# Nanobody design against a Thermotogota cupin

The target was a cupin type-2 domain-containing protein from Thermotogota.

Target sequence: MKKVNMKELPVIFQKEGIKAKRIYDREAAQANIITIEPGYTLPLHTVPVDIFMFVLEGKGRFTIGDECFELTKHELIEGPKDVPHGIENTGNDPLKVLVVKTPRG

Starting nanobody, numbered sequentially along the chain: QVQLQESGGGLVQAGDSLRLSCTTSGSISRYSGIGWFRQAPGEEREFGASITNTGIIIYADSVKGRFTISRDNAKNTVYLQMNSLKAEDTAVYYCAALRDLLSVLSSDIDYWGQGTQVTVSS

Predicted complex (target, then binder):
Amino acid sequence: MKKVNMKELPVIFQKEGIKAKRIYDREAAQANIITIEPGYTLPLHTVPVDIFMFVLEGKGRFTIGDECFELTKHELIEGPKDVPHGIENTGNDPLKVLVVKTPRG
Amino acid sequence: QVQLQESGGGLVQAGDSLRLSCTTSGSISRYSGIGWFRQAPGEEREFGASITNTGIIIYADSVKGRFTISRDNAKNTVYLQMNSLKAEDTAVYYCAALRDLLSVLSSDIDYWGQGTQVTVSS
Repeated sequence: MKKVNMKELPVIFQKEGIKAKRIYDREAAQANIITIEPGYTLPLHTVPVDIFMFVLEGKGRFTIGDECFELTKHELIEGPKDVPHGIENTGNDPLKVLVVKTPRG
Repeated sequence: QVQLQESGGGLVQAGDSLRLSCTTSGSISRYSGIGWFRQAPGEEREFGASITNTGIIIYADSVKGRFTISRDNAKNTVYLQMNSLKAEDTAVYYCAALRDLLSVLSSDIDYWGQGTQVTVSS
């Protein structure tokens, strides 16, 4: 059993204003913190399991299939399995989103 | 199940180009794309490049600007065009089925090809 501080974890993914840190990785669930700088978009992509996304900081436009939703701090949205989703930072500060896959896949 | 077959490896000189191919078969509906990883002698497999089913392309910093990934859906094939090759690019190159956009660690991969050797002489 060990405590994890995300500040001490490595960035595992980085592309043009988008970073990810993996904070939990077990068969039952995988959790990543995605940081998106102002004006950048995590483009539409699919995941083969259901996910949920929870805004930790900032605000953004979340696209799920053909629908768009504006979310800000402490709001949650689900991403159904195999439905394209994307995240645009619409604010002036970094957008931080907790993204959880259950199961890890 | 997904099956992956690499081809196009070989021995080249520094500065040369080489194109690798990854042909896929089986059900790909569970997977979000195809990636290339590479393994130098004595090292772990490291991410090189990927392309998702929706066309998102990601490169590792070590290959950005020199390598280009592309897809021909009619042939079920993903290509890795490697330009300006360096001795440090010497590795076995593996094609991999990606679970999602963030499948950038070898531990994220269930299905690998058999690998194709690329050797760059200096």

All structures and binding outcomes here came from computed predictions, with nothing measured.

## 1. Ser32Tyr

Binder Ser32, in CDR1, hydrogen-bonded to the backbone of target Thr46. With tyrosine in its place, predicted binding was weaker than for the starting design, which stayed the running best. The variant could not be placed reliably on the target. A bulky ring probably did not fit where a small hydroxyl had approached the backbone.

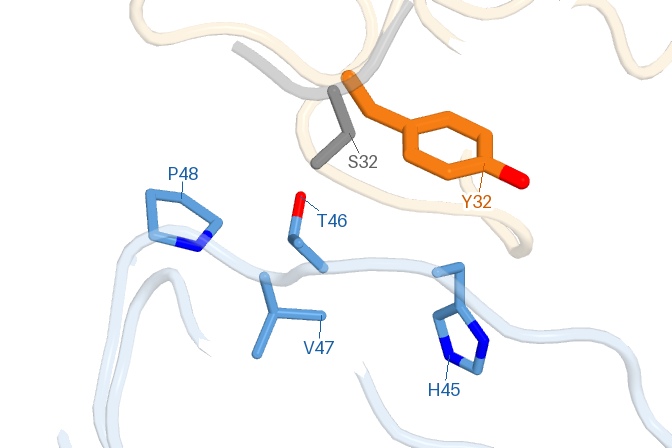
Ser32Tyr beside target His45, Thr46, Val47 and Pro48, with the old side chain gray, the new one orange and target residues blue. Throughout, dashed lines are the polar contacts of just the one model drawn; only those that persist from model to model count as bonds in the text.

## 2. Ile28Thr and Ile57Thr

Binder Ile28 in CDR1 had no steady target contact, and Ile57 in CDR2 only grazed target Lys15. The double swap was predicted to bind much more tightly and became the running best.

Thr28 still had no steady contact, but Thr57 hydrogen-bonded through its backbone to target Lys15. Binder Leu101 stopped packing on target Leu42. The new bond may have anchored CDR2, though neither swap was tested alone.

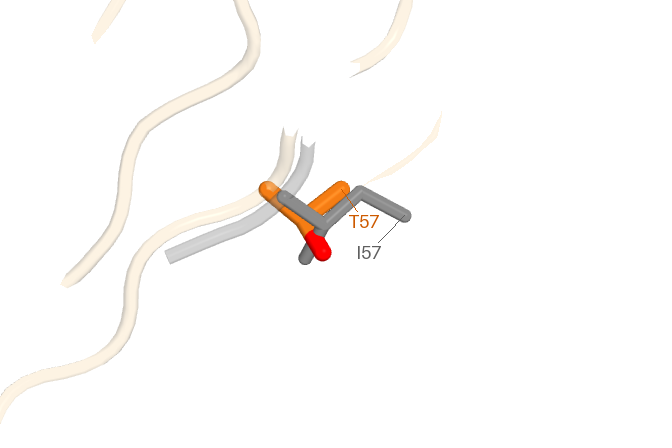
Ile57Thr, with no target residue close enough to be drawn.

## 3. Leu101Ile and Leu102Ile

In CDR3, Leu101 packed against target His45. Leu102 lay against target Phe13, Ala20 and Asn32, and its backbone hydrogen-bonded to target Arg22. Predicted binding was much weaker with the isoleucines.

Ile101 added contacts with target Leu42 and Pro43, but Ile102 lost Ala20 and the Arg22 bond. Elsewhere, binder Val104 gained target Phe13 and binder Arg99 left target Gly105. Isoleucine branches closer to the backbone than leucine, which may have distorted the loop.

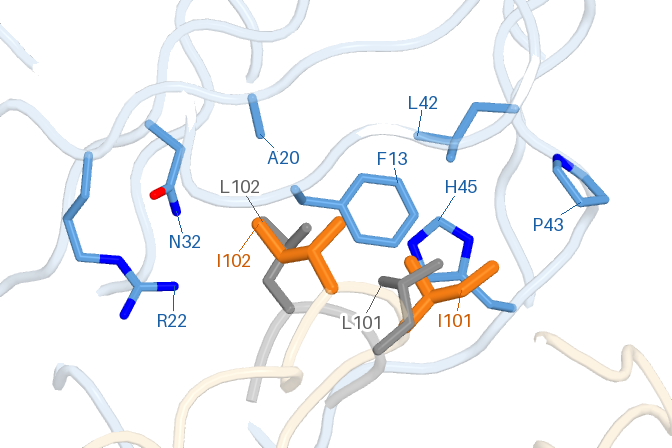
Leu101Ile and Leu102Ile among target Phe13, Ala20, Arg22, Asn32, Leu42, Pro43 and His45.

## 4. Leu101Gly

This step removed the binder side chain that rested on target His45. The variant was predicted to bind much more weakly, and its position on the target was uncertain. Glycine probably left a gap in the packing and loosened CDR3.

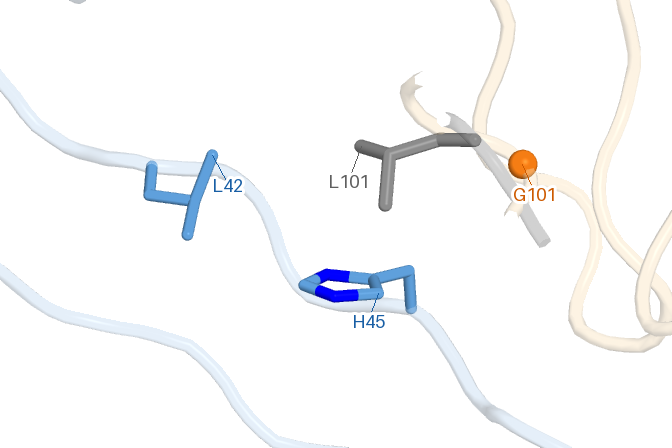
Leu101Gly near target Leu42 and His45.

## 5. Ser32Asn and Val104Phe

In the running best, binder Ser32 lightly touched target Thr46 and Pro48, while Val104 in CDR3 brushed target Ile12 and Phe13. Together the swaps made predicted binding much weaker. No dependable model of the complex emerged. Both new side chains were larger, so crowding at either site was plausible.

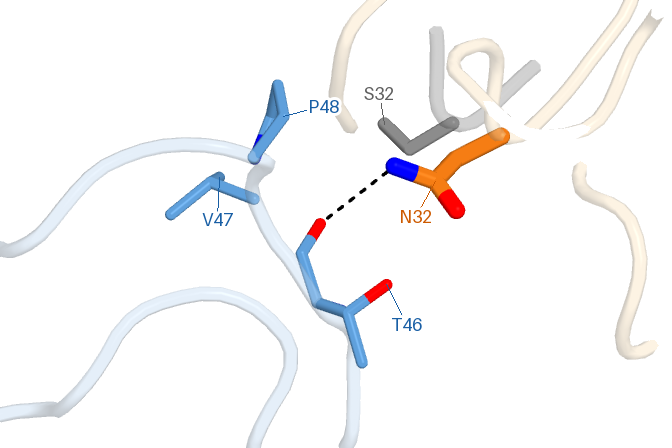
Ser32Asn beside target Thr46, Val47 and Pro48.

## 6. Arg30Lys and Asp108Ser

Binder Arg30 in CDR1 barely reached target Pro48 and Gly105. Asp108 in CDR3 formed a salt bridge with target Arg22, close to the like-charged target Asp25. Predicted binding was much weaker after the swaps, and the binder had no reliable placement. Lysine kept its position's charge whereas serine could not form a salt bridge, making Asp108Ser the likelier cause.

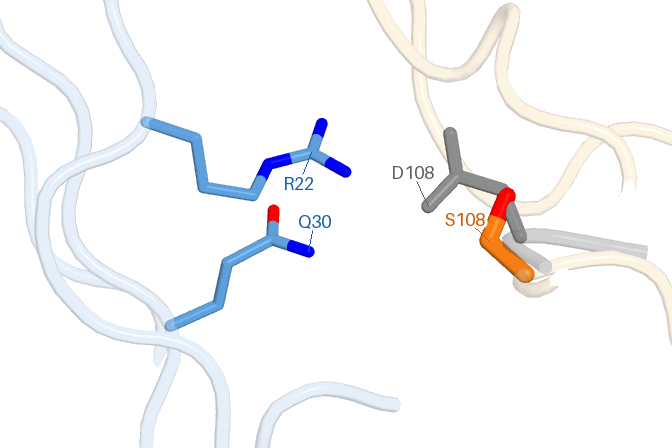
Asp108Ser overlaid on the earlier design's pose, with target Arg22 and Gln30.

## 7. Ile56Val and Ser106Ala

Binder Ile56 in CDR2 packed against target Pro43, and Ser106 in CDR3 had no lasting target contact. This pair gave stronger predicted binding and was carried into the running best.

Val56 kept the Pro43 contact, Ala106 made no steady contact, and binder Val104 now packed on target Phe13. Slightly smaller side chains may have let the loops settle closer, but the contacts did not show which swap helped.

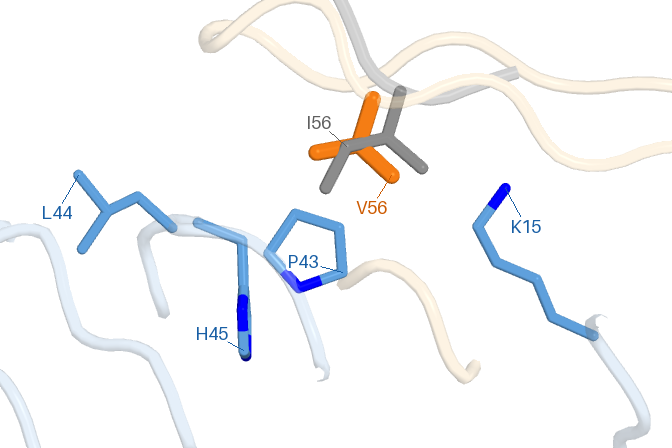
Ile56Val near target Lys15, Pro43, Leu44 and His45.

## 8. Thr54Asn and Leu105Gln

Binder Thr54 in CDR2 hydrogen-bonded to the backbone of target Leu44 and packed against His45. Leu105 in CDR3 just touched target Ile12 and Arg22. The variant was predicted to bind much more weakly.

Asn54 kept the hydrogen bond but lost the packing, and Gln105 lay against Ile12. Target Lys15 traded its bond with binder Thr57 for contacts with binder Ile58, Tyr59 and Asp61. Binder Leu102 lost target Arg22 and Asn32. These changes suggested a shifted binder whose new contacts did not repay the losses.

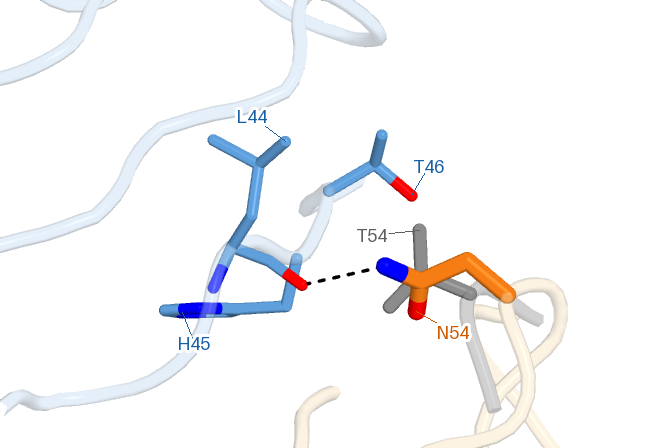
Thr54Asn beside target Leu44, His45 and Thr46.

## 9. Thr57Ile and Arg99Leu

Binder Thr57 made the backbone bond to target Lys15. Arg99 in CDR3 packed on target Gly105, near the similarly charged target Arg104. Predicted binding came out weaker.

Leu99 removed the like-charge pairing and packed on target Pro48, while binder Asp100 and Leu101 gained target Val47 and Phe13, respectively. However, Ile57 only grazed Lys15, and binder Ser32 lost its bond to target Thr46. The lost hydrogen bonds may have outweighed the added packing, in keeping with step 2.

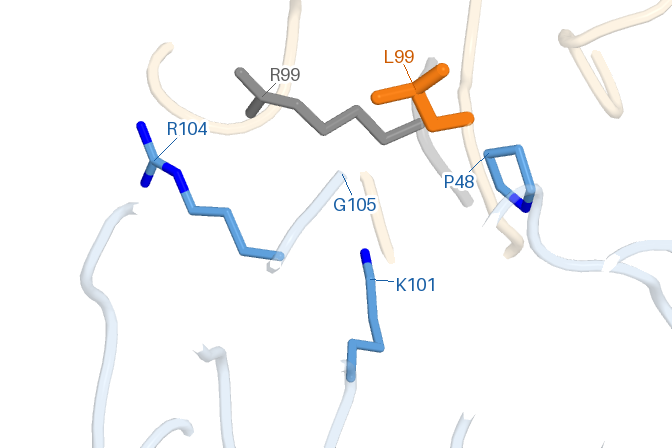
Arg99Leu among target Pro48, Lys101, Arg104 and Gly105.

## 10. Thr54Asn

Binder Thr54, which engaged the target's Leu44 backbone and His45, was now swapped alone. The result was predicted to bind more weakly.

Asn54 again kept the bond and lost His45, although binder Leu101 gained target Phe13. Threonine's methyl group probably supplied packing that asparagine could not. The larger drop in step 8 suggested that Leu105Gln had added a cost of its own.

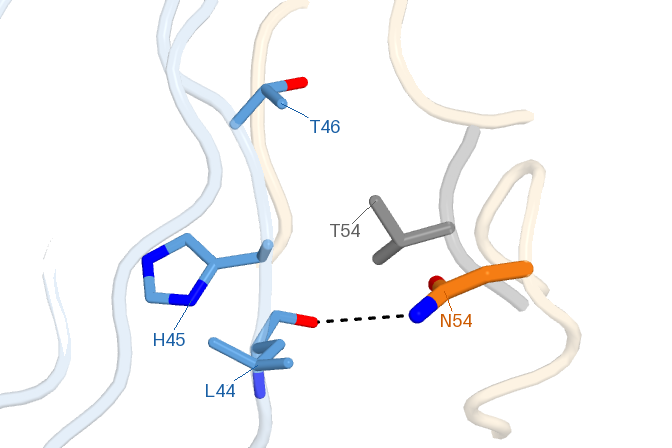
Thr54Asn on its own, with target Leu44, His45 and Thr46.

## 11. Asp100Phe

Binder Asp100 in CDR3 formed a salt bridge with target Lys101. Phenylalanine there left predicted binding much weaker, with no trustworthy arrangement of the complex. The likely cause was a large, uncharged ring facing a lysine that had lost its partner.

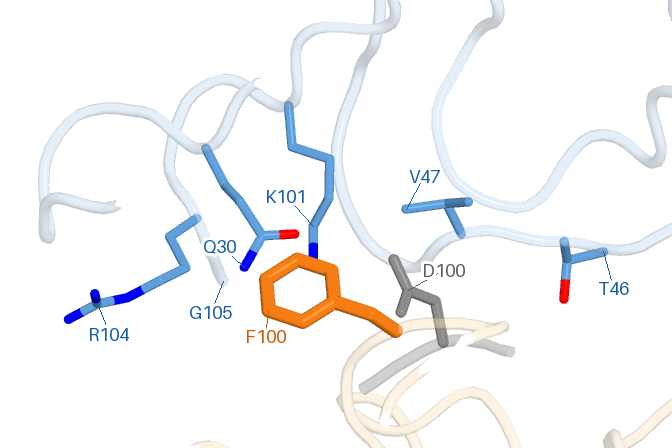
Asp100Phe overlaid on the earlier design's pose, with target Gln30, Thr46, Val47, Lys101, Arg104 and Gly105.

## 12. Leu101Phe

Binder Leu101, packed against target His45, was exchanged for an aromatic residue. Predicted binding became much weaker.

Phe101 reached target Phe13 and Leu42 as well as His45, but binder Val104 lost Phe13. The contacts alone did not explain so large a drop. Alongside the glycine and isoleucine variants, it suggested that this site needed leucine's particular size and shape.

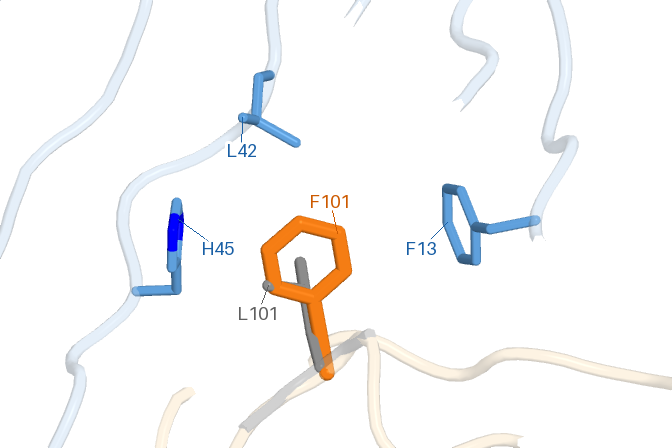
Leu101Phe among target Phe13, Leu42 and His45.

## 13. Asp108Glu

Binder Asp108 paired with target Arg22 near target Asp25. Lengthening it to glutamate gave a design predicted to bind much more weakly.

Glu108 kept the salt bridge and avoided Asp25, and binder Leu101 gained target Leu42. Yet binder Leu102 lost target Arg22 and Asn32, and binder Arg99 lost target Gly105. The extra methylene probably displaced CDR3, so the charge alone seemed insufficient.

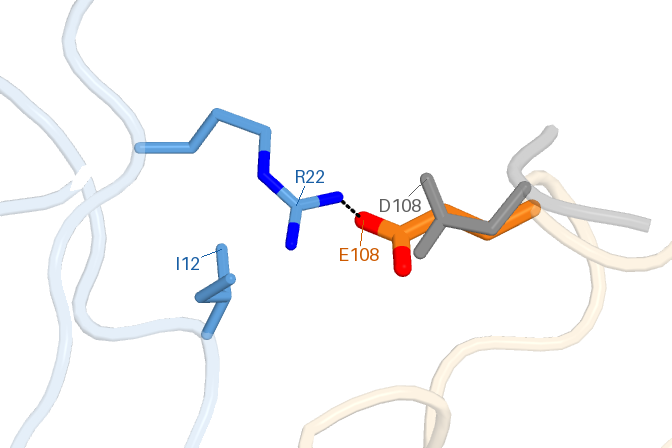
Asp108Glu near target Ile12 and Arg22.

## 14. Asp100Glu and Leu102Met

Binder Asp100 bridged to target Lys101, while Leu102 packed on target Phe13 and Asn32 and made its backbone bond to Arg22. Predicted binding was weaker for this pair.

Glu100 retained the salt bridge and added target Val47. Met102 kept Phe13 and Arg22 but exchanged Asn32 for target Ala20 and Ile34. The contacts offered no clear explanation, though longer, more flexible side chains may have cost more to hold in place.

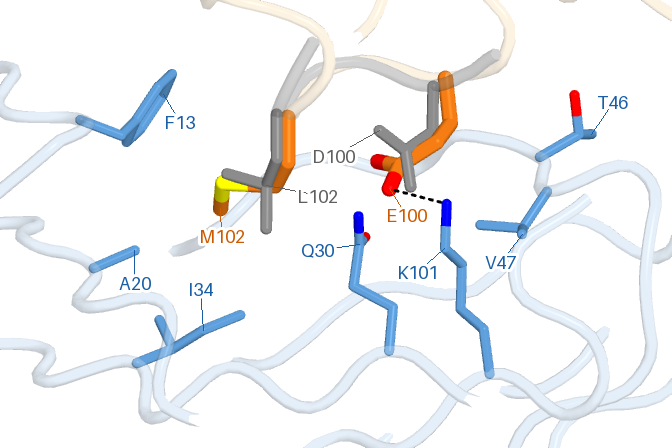
Asp100Glu and Leu102Met with target Phe13, Ala20, Gln30, Ile34, Thr46, Val47 and Lys101.

## 15. Val56Ser and Asp100Ser

Binder Val56 rested on target Pro43, and Asp100 paired with target Lys101. With serine at both positions, the nanobody was predicted to bind much more weakly and could not be confidently positioned. Losing the hydrophobic contact, the salt bridge or both could have accounted for this.

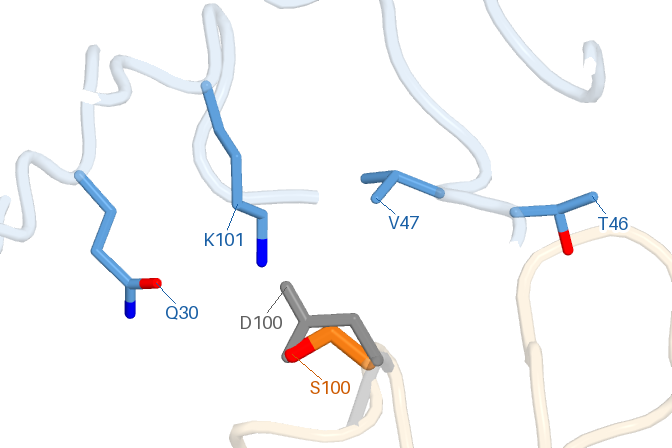
Asp100Ser overlaid on the earlier design's pose, with target Gln30, Thr46, Val47 and Lys101.

## 16. Ser29Gly and Asp108Gly

Binder Ser29 in CDR1 skimmed target Pro48, and Asp108 held the salt bridge to target Arg22. Much weaker predicted binding followed, with no settled pose. Removing the acid was the more probable cause, although glycine could have made either loop too flexible.

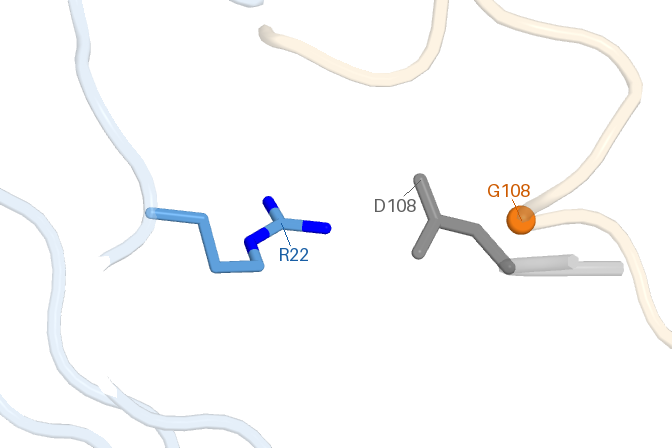
Asp108Gly beside target Arg22.

## 17. Ser32Asn and Asp108Leu

Binder Ser32 bonded to the backbone of target Thr46, and Asp108 to the side chain of target Arg22. Predicted binding was much weaker, and the modelled complex was unreliable. Leucine could not offset arginine's charge, and asparagine may have been too large at position 32. Their separate effects remained unknown.

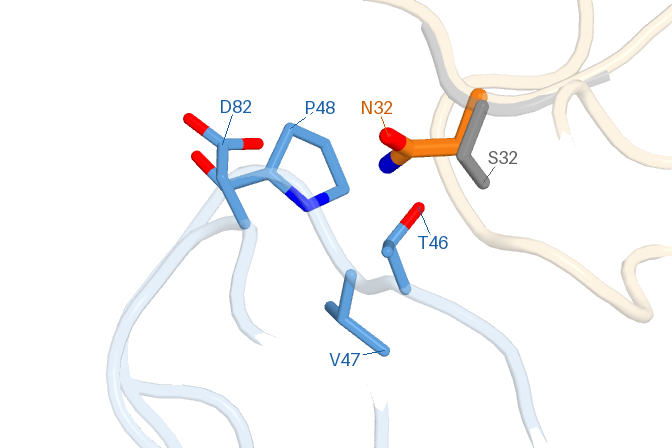
Ser32Asn overlaid on the earlier design's pose, with target Thr46, Val47, Pro48 and Asp82.

## 18. Val104Thr

Binder Val104 packed against target Phe13. The threonine variant was predicted to bind more tightly and became the running best.

Thr104 hydrogen-bonded to the backbone of target Ile12. Binder Leu101 took up packing on Phe13, and binder Val56 gained target Lys15. Threonine has nearly valine's shape with a hydroxyl replacing a methyl, so it probably satisfied an exposed backbone group without crowding the loop.

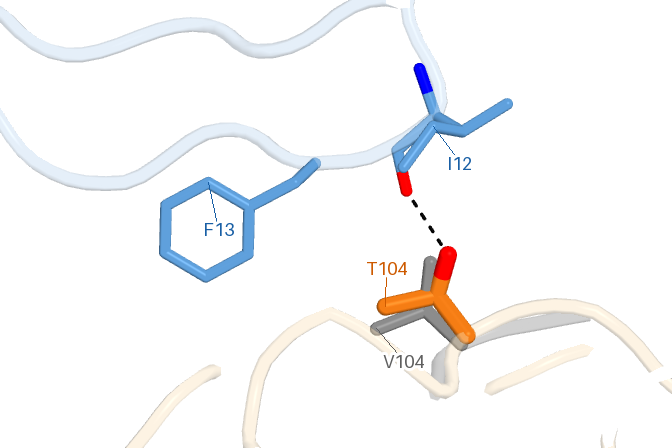
Val104Thr beside target Ile12 and Phe13.

## 19. Leu102Glu and Asp108Tyr

Binder Leu102 packed on target Phe13 and Asn32, and both its backbone and the Asp108 side chain engaged target Arg22. These swaps made predicted binding much weaker and left the binder's placement uncertain. A charge in a largely hydrophobic site and the removal of the salt bridge were both plausible causes.

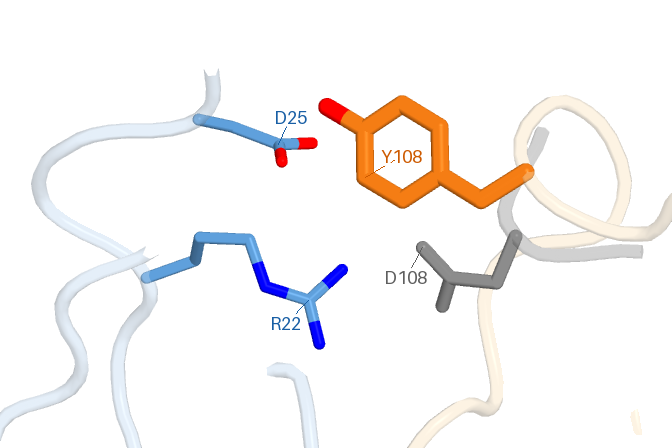
Asp108Tyr overlaid on the earlier design's pose, with target Arg22 and Asp25.

## The final design and what the target favors

The overall best came from step 18 and carried Ile28Thr, Ile56Val, Ile57Thr, Val104Thr and Ser106Ala. Its modelled interface was confident, and its predicted binding was much stronger than the starting design's.

Final sequence: QVQLQESGGGLVQAGDSLRLSCTTSGSTSRYSGIGWFRQAPGEEREFGASITNTGVTIYADSVKGRFTISRDNAKNTVYLQMNSLKAEDTAVYYCAALRDLLSTLASDIDYWGQGTQVTVSS

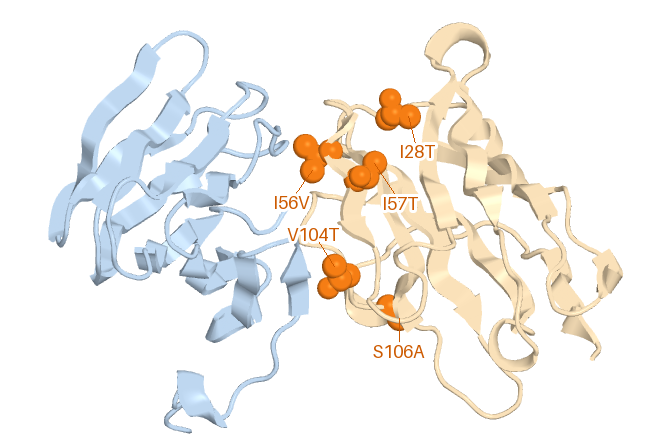
The whole final complex, with the target pale blue, the binder pale orange and side chains that differ from the start as orange spheres.

The predictions favored a CDR3 with short acids and closely fitted leucines. Binder Asp100 paired with target Lys101, and Asp108 with target Arg22 despite the nearby Asp25. Binder Leu101 packed on target Phe13 and His45, while Leu102 packed on Phe13 and Asn32 and bonded to Arg22 through its backbone. Binder Leu105 covered target Ile12.

Around this core, the models favored small hydroxyl residues facing the target's backbone: binder Ser32 at Thr46, Thr54 at Leu44 and Thr104 at Ile12. In CDR2, the best design had a compact Val56 on target Pro43, Ile58 on target Phe13 and the Thr57 backbone bonded to target Lys15.

The predictions argued against removing or lengthening either aspartate, reshaping either core leucine, or enlarging binder residues 32 and 54, though several of these swaps were only tested in pairs. Extra contacts did not reliably strengthen predicted binding, particularly when existing hydrogen bonds were lost.